The target is the domain of unknown function DB domain-containing protein from Loa loa, possibly a single domain of it.

Target sequence: MLVVPGLSIHPLSQFFSVCGTVDAEFAPCVQKEIADQIFYDCCKLYIKPECHELCRYETNRDMAQLLLLEIFHTKKCSLDNVPAVLYCASQNRDNRLCCRQFGLTSGKLGVRREFLRMCDPFHFYIPMLRDYDFVCLSNWNIIMYCHHGGLMY

Starting binder sequence: MSKNLSPEALKIFRKLFDLLEELAITKDEKEREEIRKKFREVIKEAKEKKLASEYISAFESLFFQFLQ

Computed backbone of the complex, before any changes:
Amino acid sequence: MLVVPGLSIHPLSQFFSVCGTVDAEFAPCVQKEIADQIFYDCCKLYIKPECHELCRYETNRDMAQLLLLEIFHTKKCSLDNVPAVLYCASQNRDNRLCCRQFGLTSGKLGVRREFLRMCDPFHFYIPMLRDYDFVCLSNWNIIMYCHHGGLMY
Amino acid sequence: MSKNLSPEALKIFRKLFDLLEELAITKDEKEREEIRKKFREVIKEAKEKKLASEYISAFESLFFQFLQ
């Protein structure tokens, strides 16, 4: 549809956007409750119960940061379990495109391949937590948003 | 996990997280020391306001990892 000066284009493409794509801003195809159950069920198989609090798609920045801070502080769940949590969250999907689009790192950091590892844990070995990984953990909400948005039925 | 943290406590915790993130990427030692000073000031403020001590201890533990 051609745009006439003074008229805005009605965004017909919005009506045809497929969930989980760039055009849909990676809006999830799988409802949150179902996605959380899939994630949690994976964690029950591979991760000890003390870490199961991590096994939901928490996308609120404050709540995600507090969740991680509490896990670190209480030693309830060792941060060595974070790679396994990420594998379960990802369901073996590469969600780096989403993470890049939402700026996994701050503008000061730019977007670097090292910080995107947590958005594709199947292809990248994520060993013990390093200083750079703290920066990615401070953005846990983005990582969880993108893994949720990458789920397919 | 506490769901009832005050807006003031959340603001302070966000600032502490931001300072640690900035410290993690800053290479210049003069700039790093300025970030460390700001972090200690925010920690002092949080202690004076008697925010939950367990969260402050967690931030201090994280800060220690960045002294290396």

All structures, and all verdicts on whether binding rises, falls or holds, are computed rather than measured.

## Design 1

Q: Binder R14, in helix 1, forms a salt bridge with target D62. Is a gain, a loss or no change predicted from R14D?

A: A loss, and the model cannot place the binder with confidence. Aspartate probably turns an attraction into repulsion between two acids. R14 stays.

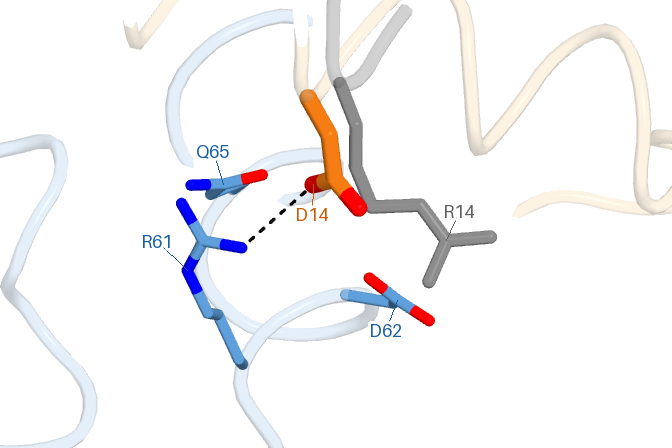
R14D near target R61, D62 and Q65, with the old side chain gray, the new one orange and target residues blue. These views use one predicted model apiece and draw its polar contacts as dashes; the description keeps to bonds found in a majority of the models.

## Design 2

Q: Binder L62, in helix 3, rests against target F72 and F134. Is the L62R variant predicted to bind worse than the running best?

A: Yes, it is worse, with no reliable pose. A long, charged side chain likely suits this hydrophobic patch poorly. L62 stays.

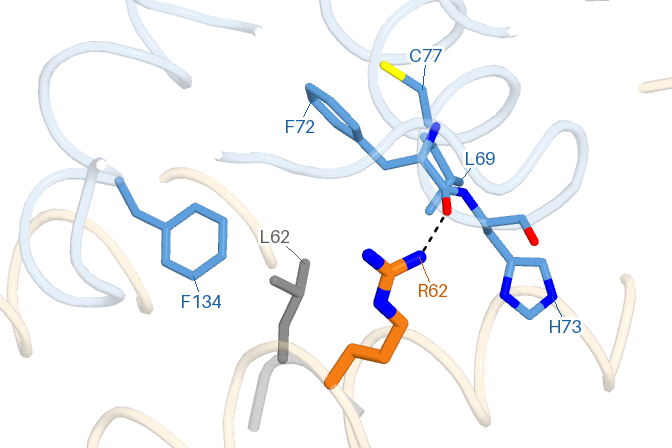
L62R near target L69, F72 and F134.

## Design 3

Q: Binder S2, in the N-terminal loop, has no steady contact, while E54 and S57 in helix 3 graze target H73. If only predicted improvements are worth making, does S2M with E54V and S57E qualify?

A: It qualifies; predicted binding goes up, and this becomes the running best. M2 lies against target M63, L66 and L67, V54 brushes T74, and E57 has no steady partner. Methionine covering a hydrophobic patch is a plausible reason, but no substitution is tested alone.

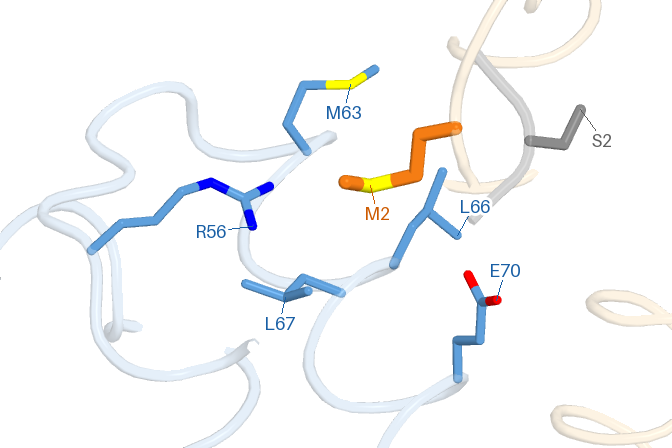
S2M near target M63, L66 and L67.

## Design 4

Q: Binder L20 in helix 1 touches target F134. In helix 3, S61 grazes target H73 and F66 meets target D131 and Y132. Do L20K, S61E and F66Y make a weaker or stronger predicted partner?

A: Much weaker, it appears, with no dependable pose, so the set is dropped. Lysine may put a charge where hydrophobic packing is needed, though any of the three could contribute.

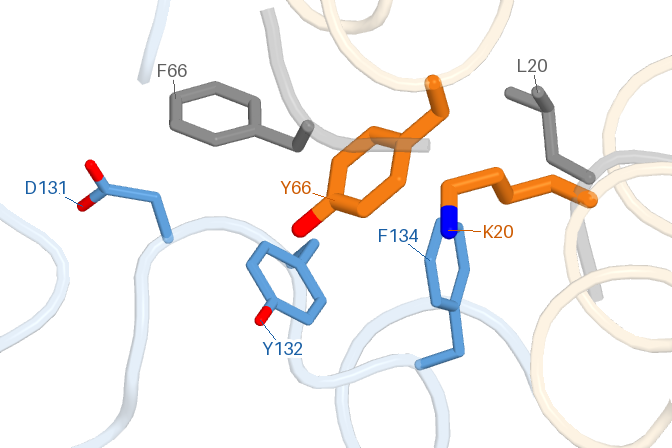
F66Y and L20K near target D131, Y132 and F134, with the variant laid onto the earlier design's pose.

## Design 5

Q: Binder M2 covers target M63, L66 and L67, V54 brushes target T74, and binder L67 in helix 3 touches target F134. Gain, loss or no predicted change from M2S, V54E and L67F?

A: Essentially no change, so the running best stands. The pose shifts: S2 grazes target E70, E54 leans on H73, and F67 meets D131 and F134. These contacts may offset the loss of methionine, or M2 may matter less than it seemed.

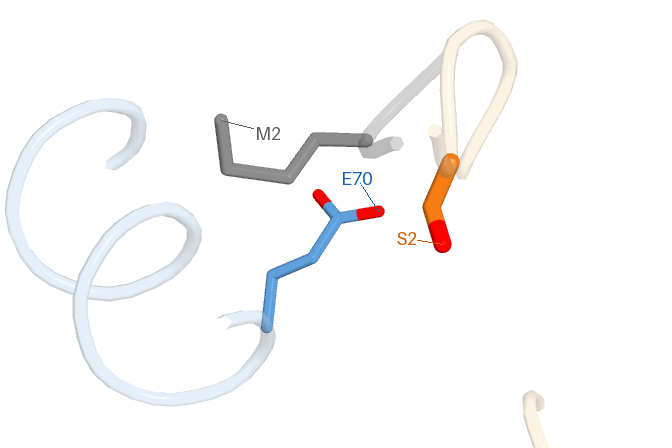
M2S near target E70, with the old binder laid onto the new pose.

## Design 6

Q: Binder L20 touches target F134, A58 in helix 3 sits against target L69 and H73, and F66 meets target D131 and Y132. Is the L20K, A58L, F66L variant expected to bind worse than the running best?

A: Yes, far worse; its placement is uncertain and it is discarded. L20K recurs from design 4, making it a suspect, but leucine could also crowd position 58 or underfill position 66.

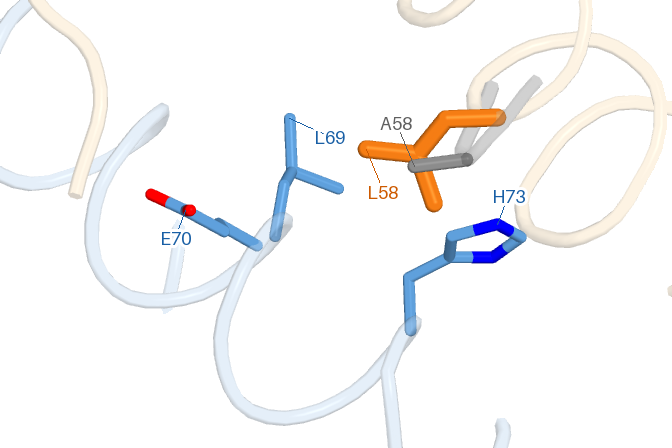
A58L near target L69, E70 and H73.

## Design 7

Q: In helix 1, binder L10 touches target M63, L20 touches target F134, and E21 hydrogen-bonds to target S138. Does L10K with L20M and E21H qualify as a predicted improvement?

A: It doesn't; predicted binding falls sharply, no trustworthy pose emerges, and none is kept. A charge beside target M63 or the loss of the glutamate's hydrogen bond could be responsible, and L20M cannot be judged separately.

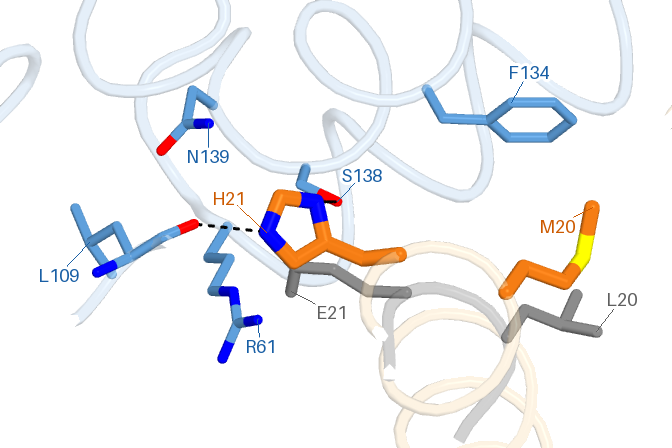
E21H and L20M near target R61, F134 and S138.

## Design 8

Q: Binder M2 covers target M63, L66 and L67. In helix 3, Y55 touches target L66 and hydrogen-bonds to E70, while A58 meets target L69 and H73. Is the M2S, Y55K, A58K variant a weaker or stronger partner in the model?

A: Much weaker, it appears, and too uncertain to place, so it is set aside. Since M2S is tolerated in design 5, the two lysines beside target leucines are the likelier cause.

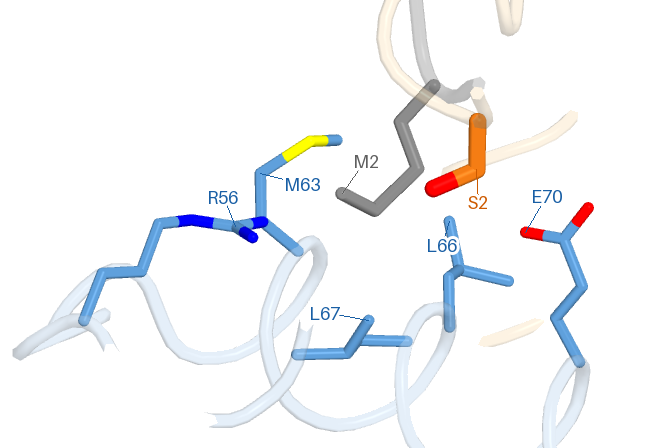
M2S near target M63, L66 and L67.

## Design 9

Q: Binder E22 in helix 1 grazes target K108, Y55 contacts target L66 and E70, and L62 now touches target L69. Is a gain, a loss or no change computed for E22G, Y55E and L62Y?

A: A large loss, without a convincing pose, and nothing carries forward. E55 may repel target E70, tyrosine may be too bulky at 62, and glycine may loosen helix 1; their effects cannot be separated.

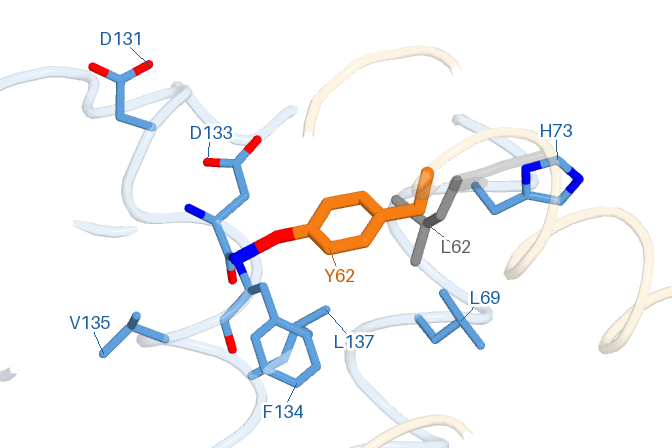
L62Y near target L69, H73 and F134.

## Design 10

Q: Along helix 1, binder R14 pairs with target D62, E21 hydrogen-bonds to target S138, and I25 leans on target K108. Is the R14E, E21V, I25L variant predicted to bind worse than the running best?

A: Yes, far worse, and with no reliable pose it is dropped. An acid again faces target D62, echoing design 1, although valine's inability to form the side-chain hydrogen bond may add to the loss.

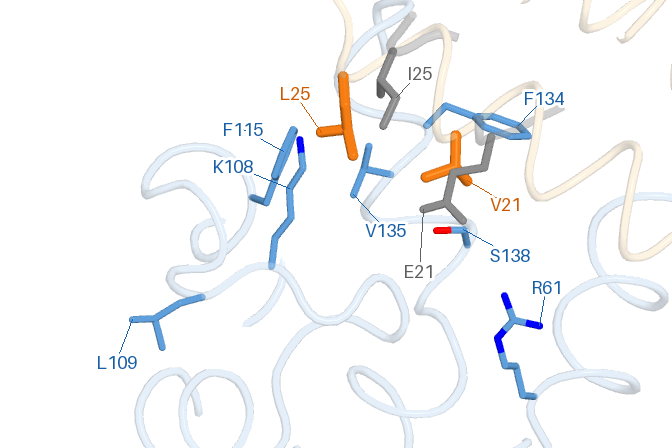
E21V and I25L near target K108, L109 and S138.

## Design 11

Q: Binder A58 sits against target L69 and H73. On a budget that covers only predicted improvements, does A58I qualify?

A: It doesn't; predicted binding goes down, and the pose is uncertain. This lone substitution suggests there is little room for a bulky, branched side chain, even a hydrophobic one. A58 stays.

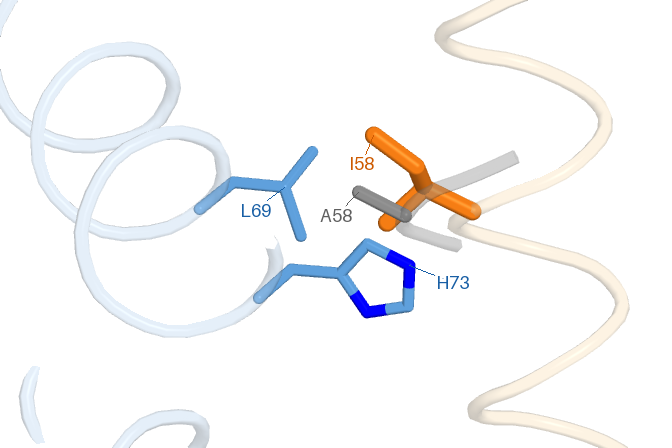
A58I near target L69 and H73.

## Design 12

Q: Binder F17 in helix 1 lies against target Q65, L69 and L137, A58 meets target L69 and H73, and binder L67 touches target F134. Do F17M, A58K and L67F make a weaker or stronger predicted partner?

A: Weaker, it appears, with no dependable placement, so none is retained. L67F is tolerated in design 5, which points toward crowding at 58 or the missing ring at 17.

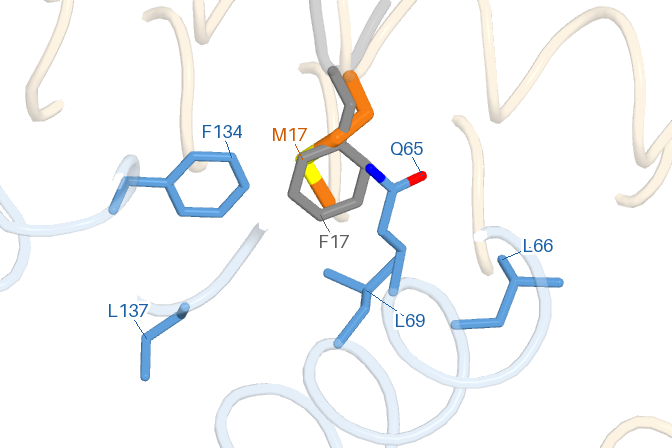
F17M near target Q65, L69 and L137.

## Design 13

Q: Binder S61 makes only glancing contact with target H73. Gain, loss or no predicted change from S61E?

A: A large gain, giving a new running best. E61 hydrogen-bonds to target H73 and Y132 and rests against Y132. Glutamate probably reaches polar partners that serine is too short to engage. The loss in design 4 therefore likely comes from L20K, F66Y or both.

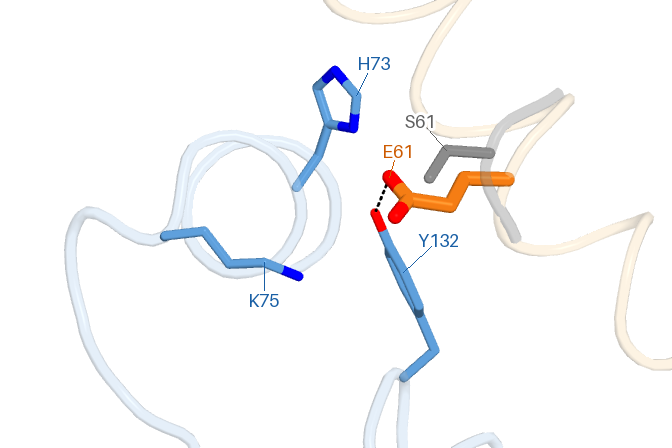
S61E near target H73, K75 and Y132.

## Design 14

Q: Binder F17 now touches target Q65, F134, L137 and S138. Is the F17M variant expected to bind worse than the running best?

A: Yes, it is worse. M17 keeps target Q65 and L137 but loses F134 and S138. The broad, rigid ring seems to fill this site better than a slender, flexible chain. F17 stays.

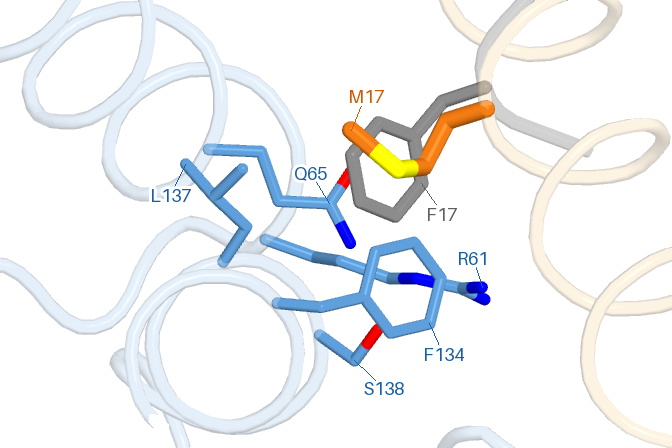
F17M near target Q65, F134, L137 and S138.

## Design 15

Q: Binder L62 now nestles among target L69, Y132, F134 and L137. Does L62I earn a place on a shortlist of predicted improvements?

A: It doesn't; predicted binding goes down. I62 retains target L69 and Y132 but loses F134 and L137. Both side chains are hydrophobic and equal in size, so leucine's shape probably matters. L62 stays.

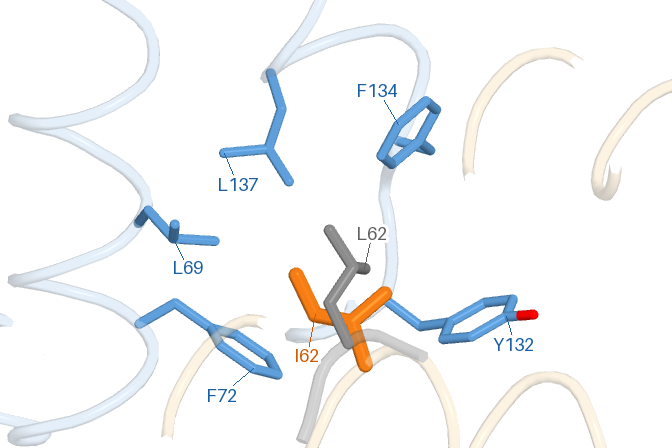
L62I near target L69, Y132, F134 and L137.

## Design 16

Q: Binder L5 in the N-terminal loop grazes target L66, and A58 meets target L69 and H73. Binder E21 forms a salt bridge with target R61, touches F134 and hydrogen-bonds to S138. Is the L5K, E21D, A58S variant a weaker or stronger partner in the model?

A: Much weaker, it appears, with no trustworthy pose, and it is discarded. Aspartate keeps the charge but may be too short to reach both polar partners, though the other substitutions could share the blame.

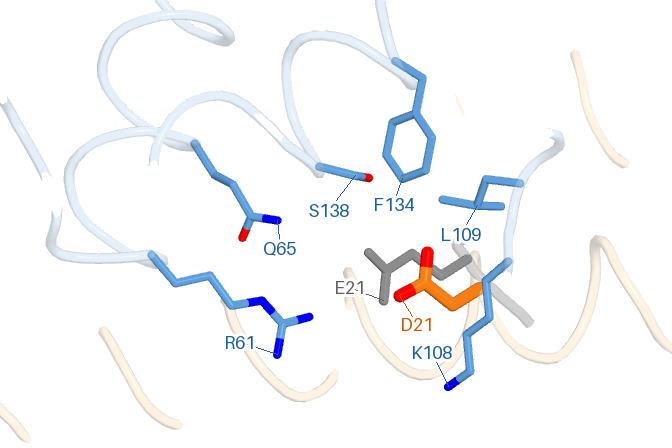
E21D near target R61, F134 and S138.

## Design 17

Q: Binder E29 in helix 2 and S53 in helix 3 have no steady target contact, while A58 sits against target L69 and H73. Is a gain, a loss or no change predicted from E29P, S53A and A58G?

A: A gain, and all three carry forward. P29 and A53 still lack steady contacts, and G58 only brushes target L69 and H73. Elsewhere, binder E61 gains a salt bridge with target K75, and V54 meets target E70. Glycine may let helix 3 settle more favorably, but the contacts do not reveal which substitution helps.

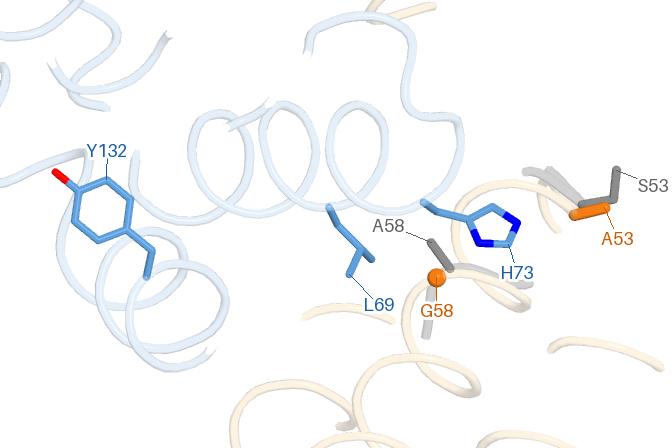
A58G and S53A near target L69, H73 and Y132.

## What this target wants

Design 17 is the best overall, predicted to bind far better than the start, with a confidently modelled interface. It carries S2M, E29P, S53A, E54V, S57E, A58G and S61E.

Final binder sequence: MMKNLSPEALKIFRKLFDLLEELAITKDPKEREEIRKKFREVIKEAKEKKLAAVYIEGFEELFFQFLQ

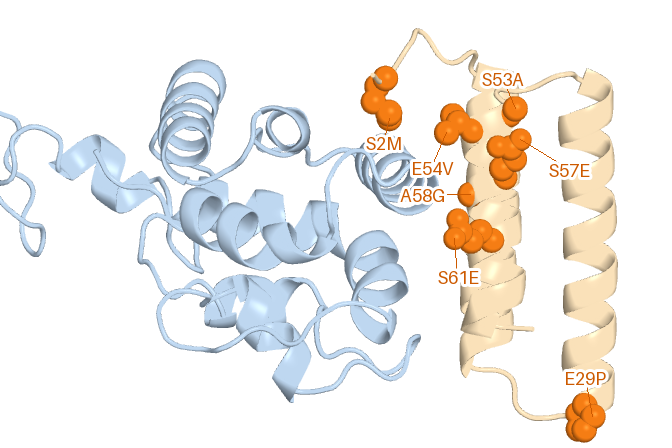
The whole final complex, with the target pale blue, the binder pale orange and side chains that differ from the start as orange spheres.

The predictions favor a closely fitted hydrophobic center: binder F17 against target Q65, L137 and S138, and binder L62 against target F134. Even methionine at 17 or isoleucine at 62 lowers predicted binding. Binder L20 and F66 also cover target F134, and Y55 covers target L66, though these are changed only in groups. Binder M2 adds hydrophobic contact but may be dispensable.

Around that center, they favor long side chains of complementary charge: binder R14 opposite target D62, binder E61 beside target H73 and K75, and, less certainly, binder E21 reaching target R61 and S138. Binder position 58 appears to need a very small residue, alanine or glycine.

The predictions argue against an acid at binder position 14, bulk at 58, and charge on the hydrophobic face, most directly at 62.